Engineer: The starting design is a 65-residue minibinder: SVDFSGFTDASKLRLLKFIKESLESYGLPVPEESLDNFAEVAESFMRNHGGDYDSYEDFVSVFKK

Its target is protein-L-isoaspartate O-methyltransferase from Maritalea: MQDDDQPQNLEWAKASLVLGLRQKGITQRLVVDAFERVPHELFVPDEYADHAYKDCALPIECGQSMTSPVKVAQMLSKLKFDEQVPKILEIGTGSGYATALLSRFAKRVFSIEKYGTLLRLAQDRWEKLKLSNIVSLHDDGLAGWKHQAPFSRILLTGSVREVTPDLLDQLEDGGILLAPVGAPNELQQLIRYERIGDQFADDVVGTIRLAPLMHGKSQTL

The predicted pose of the binder on its target:
């Protein structure tokens, strides 16, 4: 039995993660605070609990993978969270972990997941954490969420071949979209788009390797 | 080549199940999978479709249980 060691081991593992983020230059107060407060282990499948705070992806339902907490932090550090924003759109809910982190950066987070099974599991986790500012949709999300636009930030948690004008148009003035752009089995460019009036500027802010966002709505795998 | 020593038959089957599900989710052909061709199937998947996994060692570490 390892139950009596779990809280202390998880606390130290979380502290080690946060220290590692700071060593990588991720020091924004809102981002670091979110990682300290949101328990990653709640989003990890039980059979992988000992990997909860390691810098690696983990398999989840529907043949999908949850992004490592370090990669999540990398992406969040590029979204310029100096203060809370009104609305964030996340495309690709996955396990719901990044959604829970984003819920600390916005009045409302809108999250879209193509697999109904993954979305239900994420919703259960958010309910356990008593997160009340997340609105979710069972859809592939590649067209965004026009009824809830505009968004202050848009985050794609999986790769795409391109970011479409229709999605960029859902940013508010001064809003930022971050996406991994490139082929799914190659190193992708992490590209940040900023809306400036009716125009968009883009900047390559890093590299990342994430599984692709796929068209089509499904209930299970 | 990737070292799969230490995988139990159960670990191999769990990885093969995940590979099948991942390939299905991408709309890709699923190779015939068995314990006999485990290493070939697993190595091919990691090389061509290992998306979120940065290294073979990370991938192996996750599934070796």
């Amino acid at each position: 039995m390892q139950d009596d060691d779990q809280p202390q081991n998880l606390e130290w593992a979380k502290a080690s993660l946060v220290l590692g983020l700071r060593q990588k230059g991720i020091t924004q107060r809102l981002v670091v605070d979110a990682f300290e407060r949101v328990p990653h282990e709640l989003f990890v499948p039980d059979e992988y609990a000992d990997h909860a705070y390691k810098d690696c992806a983990l398999p989840i339902e529907c043949g999908q993978s949850m992004t490592s907490p370090v990669k999540v932090a990398q992406m969040l550090s590029k979204l310029k969270f100096d203060e809370q924003v009104p609305k964030i759109l996340e495309i690709g809910t996955g396990s719901g972990y990044a959604t829970a982190l984003l819920s600390r950066f916005a009045k409302r987070v809108f999250s879209i997941e193509k697999y109904g099974t993954l979305l239900r599991l994420a919703q259960d986790r958010w309910e356990k954490l008593k997160l009340s500012n997340i609105v979710s949709l069972h859809d592939d999300g590649l067209a965004g969420w026009k009824h809830q636009a505009p968004f202050s930030r848009i985050l794609l948690t999986g790769s795409v071949r391109e970011v479409t004008p229709d999605l960029l148009d859902q940013l508010e003035d001064g809003g930022i979209l971050l996406a991994p752009v490139g082929a799914p089995n190659e190193l992708q460019q992490l590209i940040r788009y900023e809306r400036i009036g009716d125009q968009f500027a883009d900047d390559v802010v890093g590299t990342i390797r994430l599984a692709p966002l796929m068209h089509g709505k499904s209930q299970t795998l | 080549s990737v070292d799969f020593s230490g995988f139990t038959d159960a670990s191999k089957l769990r990885l093969l199940k995940f590979i099948k599900e991942s390939l299905e989710s991408y709309g890709l052909p699923v190779p015939e999978e068995s314990l006999d061709n485990f290493a070939e199937v697993a190595e091919s998947f990691m090389r061509n479709h290992g998306g979120d996994y940065d290294s073979y060692e990370d991938f192996v570490s996750v599934f070796k249980k």

How does the binder sit?

Analyst: None of these binders has been made or tested; structures and binding effects alike are predictions. In binder helix 1, Phe18 lies against target Pro59, Gly63 and Gln64, and Tyr26 against target Pro212 and Met214. Binder Asp52 in helix 2 and the adjoining Tyr53 meet target Ser65, while helix 3 reaches target Tyr48, Leu58 and Pro59.

Engineer: Binder Glu21 touches target Leu221, and binder Val62 touches target Tyr48, Leu58 and Pro59. Could Glu21 to Leu with Val62 to Tyr cost the binder some grip?

Analyst: No, the predicted grip stays about as before, and the parent sequence stands. Neither new side chain is placed reliably, so contacts offer no explanation.

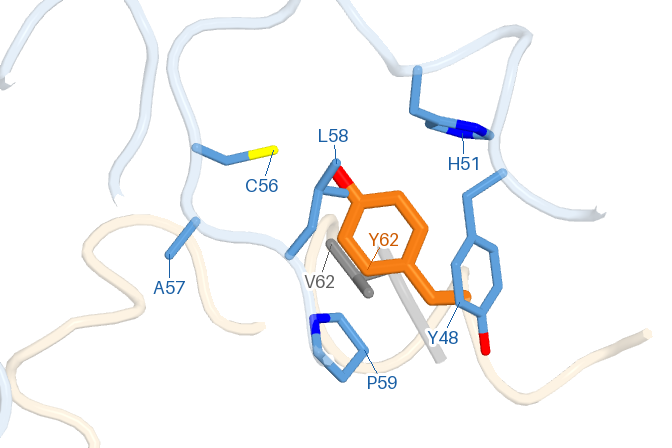
Val62 to Tyr near target Tyr48, Leu58 and Pro59, with the old side chain gray, the new one orange and target residues blue. Only one of the repeated predictions is pictured each time, with dashes for its possible hydrogen bonds; the description keeps to bonds found in a majority of the models.

Engineer: Binder Gly51 grazes target Pro184, Arg209 and Leu210, and the terminal Lys65 forms a salt bridge with target Asp50. With Gly51 to Tyr and Lys65 to Asn, is binding tightened or loosened?

Analyst: Seemingly neither, as modelled, so neither swap stays. The tyrosine rests against target Pro184, Leu210, Ala211 and Pro212, while the asparagine finds no lasting partner. Added packing may offset the lost salt bridge.

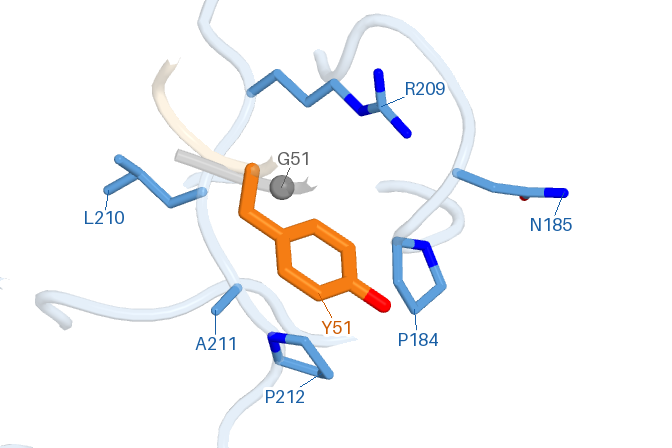
Gly51 to Tyr beside target Pro184, Leu210, Ala211 and Pro212.

Engineer: In helix 1, Ser25 hydrogen-bonds to target Gln64. What's the binding outcome of Ser25 to Leu with Gly51 to Gln?

Analyst: A predicted reduction, so the candidate is dropped. Its pose is uncertain; leucine cannot make serine's side-chain hydrogen bond, but either swap could be responsible.

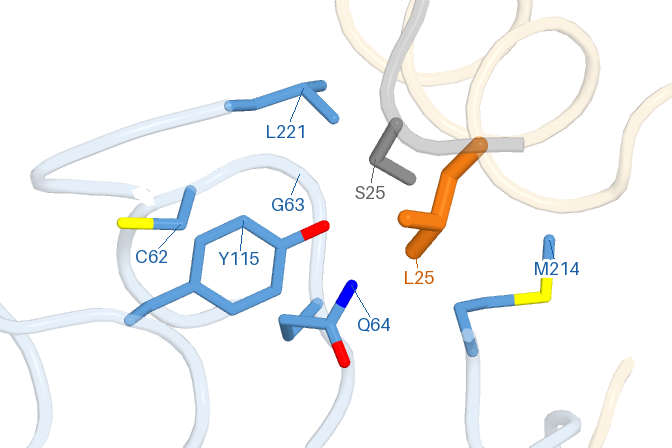
Ser25 to Leu near target Gly63, Gln64 and Tyr115.

Engineer: Met46 and Arg47, in binder helix 2, have no consistent target contact. Does Met46 to Leu with Arg47 to Gln strengthen the hold?

Analyst: No, computed binding stays roughly where it was, and the parent sequence is kept. The replacements don't engage the target either, which probably explains it.

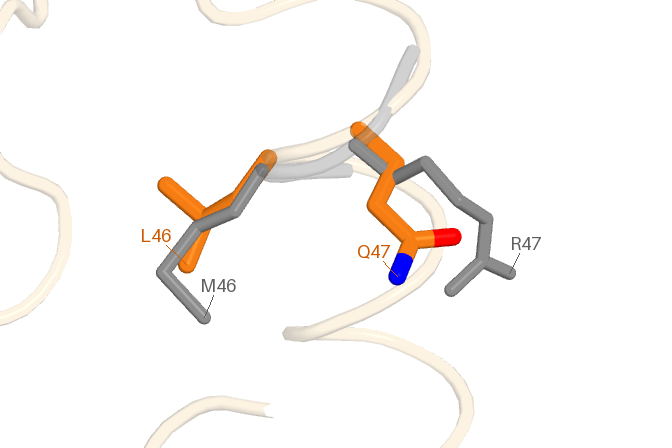
Met46 to Leu and Arg47 to Gln, with no target residue close enough to draw.

Engineer: Binder Asp52 touches target Ser65, Leu210 and Ala211, with hydrogen bonds to target Lys71 and Ala211. In what direction, if any, would Asp52 to Pro move binding, alongside Tyr26 to Arg at target Pro212 and Met214?

Analyst: No real direction; predicted binding stays put, as does the parent sequence. The proline retains target Leu210 and Ala211, while the arginine only brushes the tyrosine's partners. Binder Ser22 loses its hydrogen bond to target Gly63, but the backbone of binder Gly51 gains one to target Arg209, perhaps compensating.

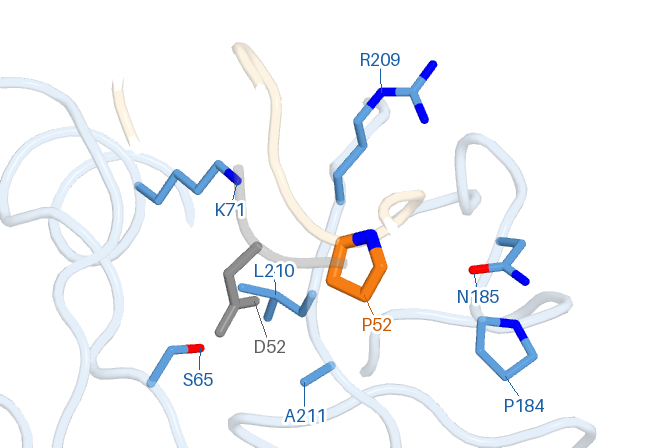
Asp52 to Pro among target Ser65, Lys71, Leu210 and Ala211.

Engineer: Could Ser25 to Gly and Lys65 to Arg, replacing the partners of target Gln64 and Asp50, cost some grip?

Analyst: No, the modelled grip tightens, and both swaps enter the parent sequence. The glycine backbone hydrogen-bonds to target Lys114, and the arginine lies against target Tyr48. Binder Val62 gains a backbone hydrogen bond to that tyrosine, though binder Asp52 leaves target Leu210. Glycine may allow a closer approach, and arginine's flat end suits an aromatic ring, but their contributions can't be separated.

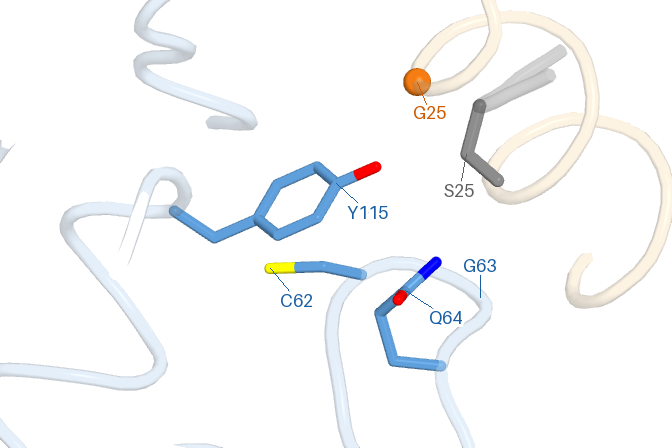
Ser25 to Gly near target Cys62, Gly63, Gln64 and Tyr115.

Engineer: Helix 1 sets Phe18 against target Pro59, Gly63 and Gln64, and Tyr26 against target Pro212 and Met214. Do Phe18 to Tyr and Tyr26 to Trp tighten or loosen binding?

Analyst: They loosen it, by the look of the prediction, and are discarded. No dependable pose emerges, so crowding by the larger side chains is only a guess.

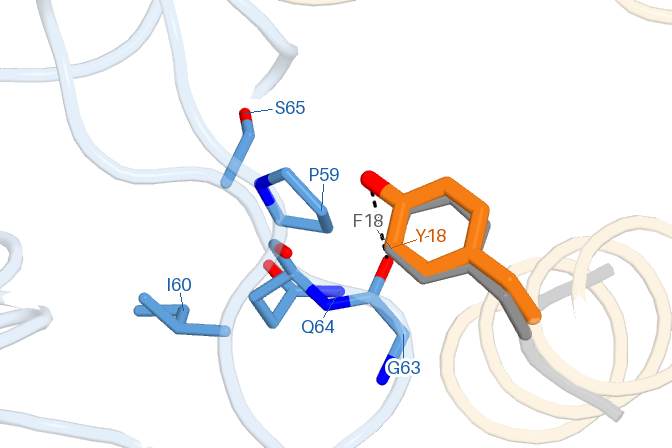
Phe18 to Tyr beside target Pro59, Gly63 and Gln64.

Engineer: The binder's loop residue Tyr53 touches target Ala57 and hydrogen-bonds to target Ser65, while its Val62 meets target Tyr48 and Pro59. What comes of Tyr53 to Met with Val62 to Ser?

Analyst: A large reduction in predicted binding, so neither is kept. The new contacts are unresolved, but giving up both a ring and valine's nonpolar surface plausibly weakens packing.

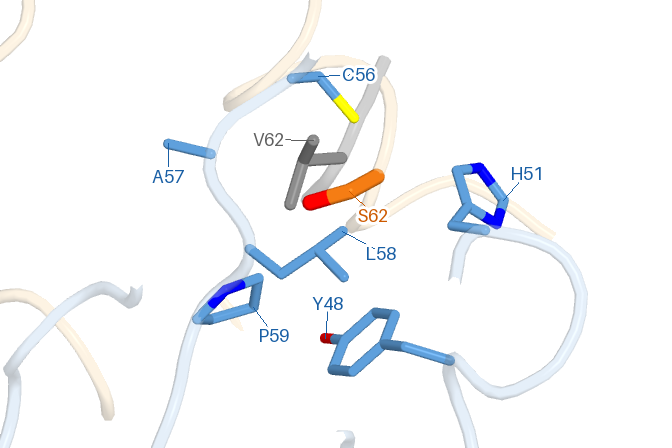
Val62 to Ser near target Tyr48, Leu58 and Pro59.

Engineer: Binder Ser22 sits against target Gly63 and hydrogen-bonds to its backbone. Does Ser22 to Thr strengthen the hold, together with Tyr26 to Phe at target Pro212 and Met214?

Analyst: No, computed binding gets far weaker, and the parent sequence stands. The geometry is uncertain. An added methyl may crowd the target backbone, or the missing tyrosine hydroxyl may matter; even conservative swaps can be costly.

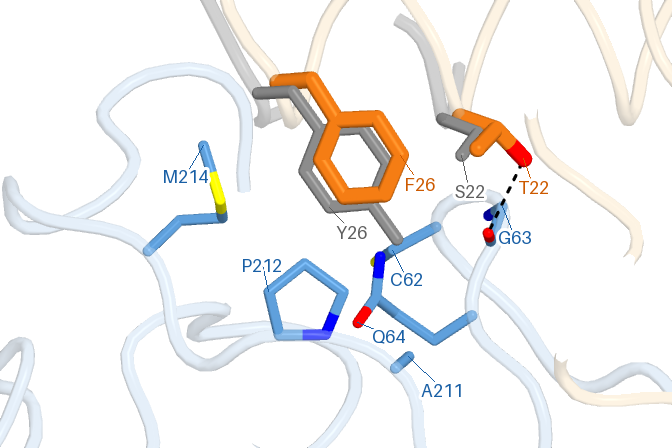
Ser22 to Thr and Tyr26 to Phe near target Gly63, Gln64, Pro212 and Met214.

Engineer: In a binder loop, Asp54 forms a salt bridge with target Lys71, and binder Arg65 leans on target Tyr48. Which way, if any, would Asp54 to Glu and Arg65 to His move binding?

Analyst: Downward, in the prediction, so both are dropped. Without a trustworthy pose, I can only suggest that the altered side-chain lengths suit those partners less well.

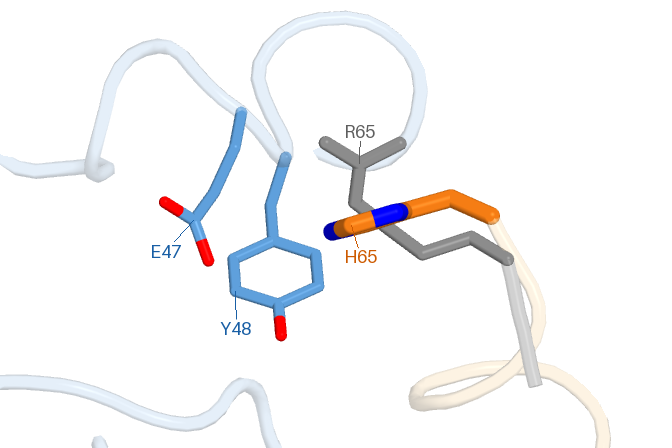
Arg65 to His beside target Glu47 and Tyr48.

Engineer: Binder Asn48, in helix 2, just skims target Asn185. Could Asn48 to Tyr cost some grip, paired with Val62 to Asn at target Tyr48 and Pro59?

Analyst: Yes, the predicted grip loosens, and the candidate is set aside. Its placement is unclear, though the result fits the earlier serine's: a small polar residue may be a poor match for that nonpolar patch.

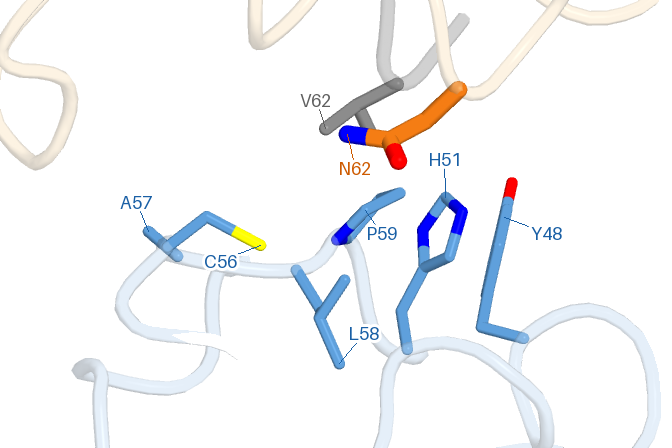
Val62 to Asn near target Tyr48, Leu58 and Pro59.

Engineer: Binder Gly25 hydrogen-bonds to target Lys114, and binder Asp52 to target Lys71 and Ala211. With Gly25 to Val and Asp52 to Leu, is binding tightened or loosened?

Analyst: Loosened, as modelled, so the parent sequence stays. The new contacts can't be assigned. Both valine and leucine at binder position 25 appear in losing candidates, suggesting limited room, although neither comes alone.

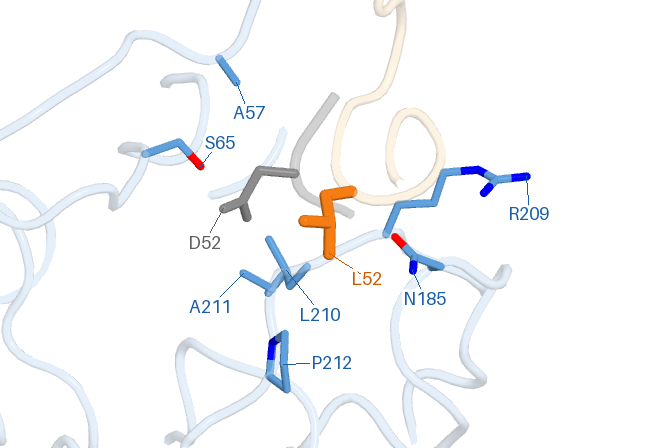
Asp52 to Leu among target Ser65, Asn185, Ala211 and Pro212.

Engineer: Binder Glu21 now hydrogen-bonds to the backbone of target Gly63. What's the outcome of Glu21 to Lys, with Tyr26 to Asn at target Pro212 and Met214?

Analyst: A reduction in expected binding, and neither carries forward. The pose is unsettled; the charge reversal or the shorter, more polar side chain at binder position 26 could be responsible.

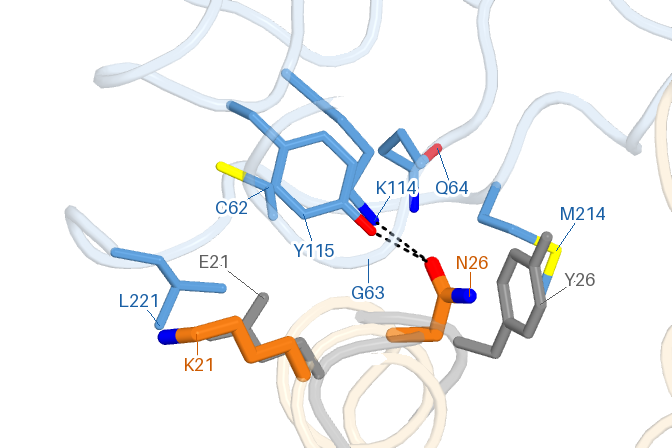
Glu21 to Lys and Tyr26 to Asn near target Gly63, Gln64, Lys114 and Met214.

Engineer: In helix 2, His49 has no stable target partner, while Asp52 meets target Ser65, Lys71 and Ala211. Do His49 to Leu and Asp52 to Phe strengthen the hold?

Analyst: Yes, predicted binding strengthens greatly, and both join the parent sequence. The phenylalanine nestles against target Pro184, Asn185, Ala211 and Pro212; the leucine only grazes that asparagine. New hydrogen bonds link binder Tyr26 to target Gln64 and the binder's Gly51 backbone to target Arg209, and binder Phe59 reaches target Ala57. Meanwhile binder Gly25 loses target Lys114, and binder Tyr53 loses target Ser65. A ring against two prolines seems the likeliest benefit, though the swap isn't isolated.

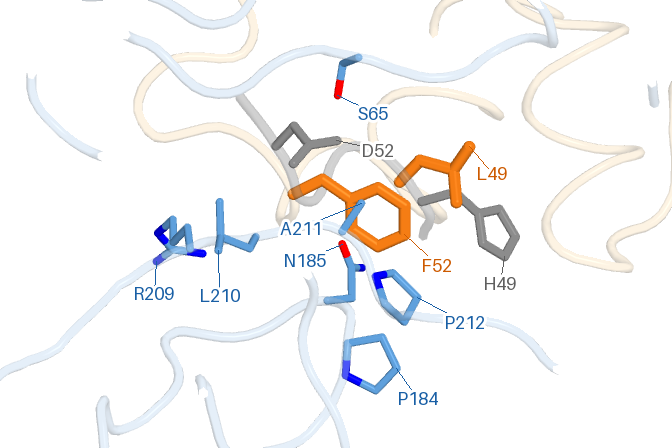
Asp52 to Phe and His49 to Leu near target Pro184, Asn185, Ala211 and Pro212.

Engineer: The binder's Gly51 backbone bonds to target Asn185 and Arg209, and Phe59 in helix 3 covers target Ala57, Leu58, Pro59 and Ser65. Where, if anywhere, would Gly51 to Asn and Phe59 to Asp move binding?

Analyst: Sharply downward, by the prediction, so both are rejected. There is no reliable structure, but putting a charge against a largely nonpolar surface is probably costly, and asparagine may disturb the backbone bonds.

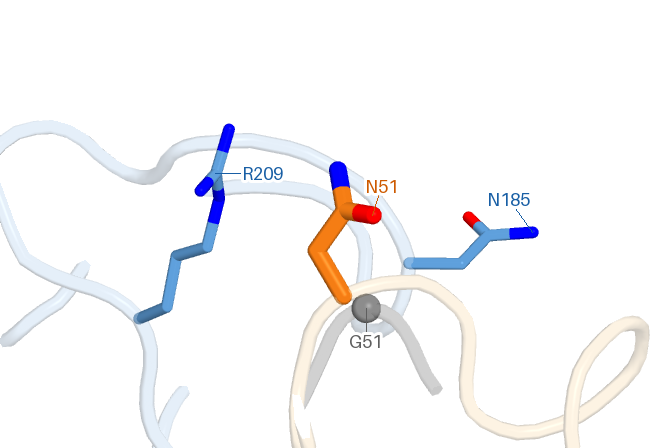
Gly51 to Asn beside target Asn185 and Arg209.

Engineer: Binder Glu21 contacts target Gly63 and Leu221, while Val60 in helix 3 has no regular target contact. Could Glu21 to Leu and Val60 to Leu cost some grip?

Analyst: No, the computed grip tightens, and both are kept. Binder Leu21 settles against target Cys62, binder Tyr53 again touches target Ser65, and binder Leu60 remains unengaged. The nonpolar contact with cysteine may help. Yet Glu21 to Leu brings no gain alongside Val62 to Tyr in the starting design, so the accompanying swaps appear to matter.

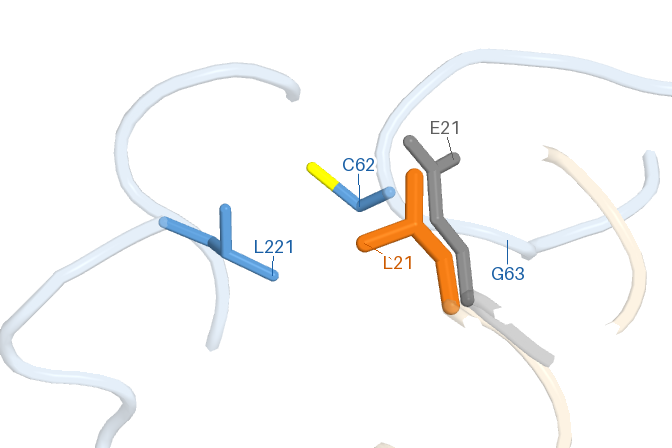
Glu21 to Leu near target Cys62, Gly63 and Leu221.

Engineer: Binder Tyr26 bonds to target Gln64 and touches target Pro212 and Met214; the binder's Asn48 backbone bonds to target Asn185. With Tyr26 to Val and Asn48 to Asp, is binding tightened or loosened?

Analyst: Greatly loosened, as modelled, so the parent sequence holds. The valine keeps only target Pro212, and the aspartate hardly reaches target Asn185. Binder Gly51 loses its bonds to target Asn185 and Arg209, binder Phe52 trades target Asn185 for Leu210, and binder Asp54 nears the like-charged target Asp55. A new salt bridge from binder Asp58 to target Lys54 apparently can't offset the disruption along both helices.

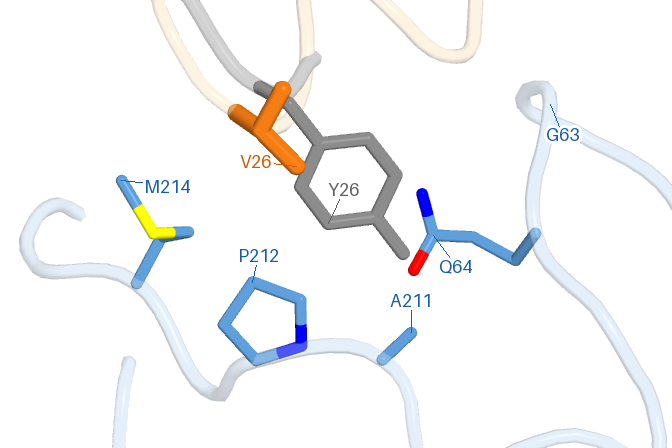
Tyr26 to Val near target Gln64, Pro212 and Met214.

Engineer: Which design is best overall?

Analyst: The one carrying Glu21 to Leu, Ser25 to Gly, His49 to Leu, Asp52 to Phe, Val60 to Leu and Lys65 to Arg. It is predicted to bind far better than the start: SVDFSGFTDASKLRLLKFIKLSLEGYGLPVPEESLDNFAEVAESFMRNLGGFYDSYEDFLSVFKR

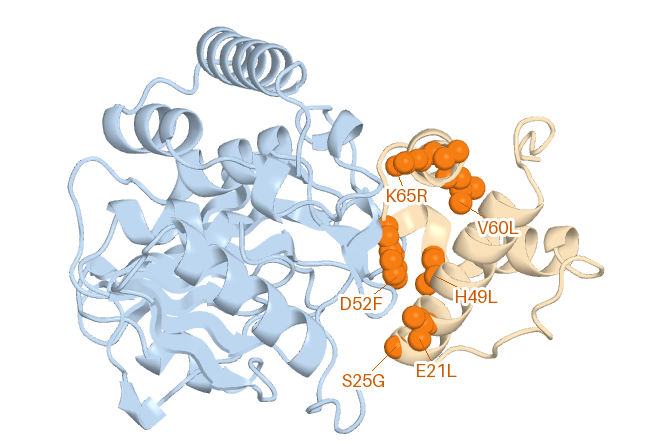
The final complex, with the target pale blue, the binder pale orange and side chains that differ from the start as orange spheres.

Engineer: What does this target want from a binder?

Analyst: The swaps come in pairs, so individual preferences are inferences. The predictions favor aromatic rings against the target's prolines: binder Phe52 at target Pro184 and Pro212, binder Tyr26 at target Pro212 and within bonding reach of target Gln64, and binder Phe18, Phe59 and Phe63 around target Pro59. They also favor the binder's nonpolar Leu21 and Val62, small Ser22 and Gly25, and aromatic Tyr53. Polar links complete the interface: the helix 2 backbone to target Asn185 and Arg209, binder Asp54 to target Lys71, and binder Arg65 to the backbone of target Glu47.

On the binder, the predictions argue against bulk at position 25, short side chains at 26, a negative charge at 59 and small polar residues at 62, and they call for caution with even conservative swaps at 18, 22 and 26.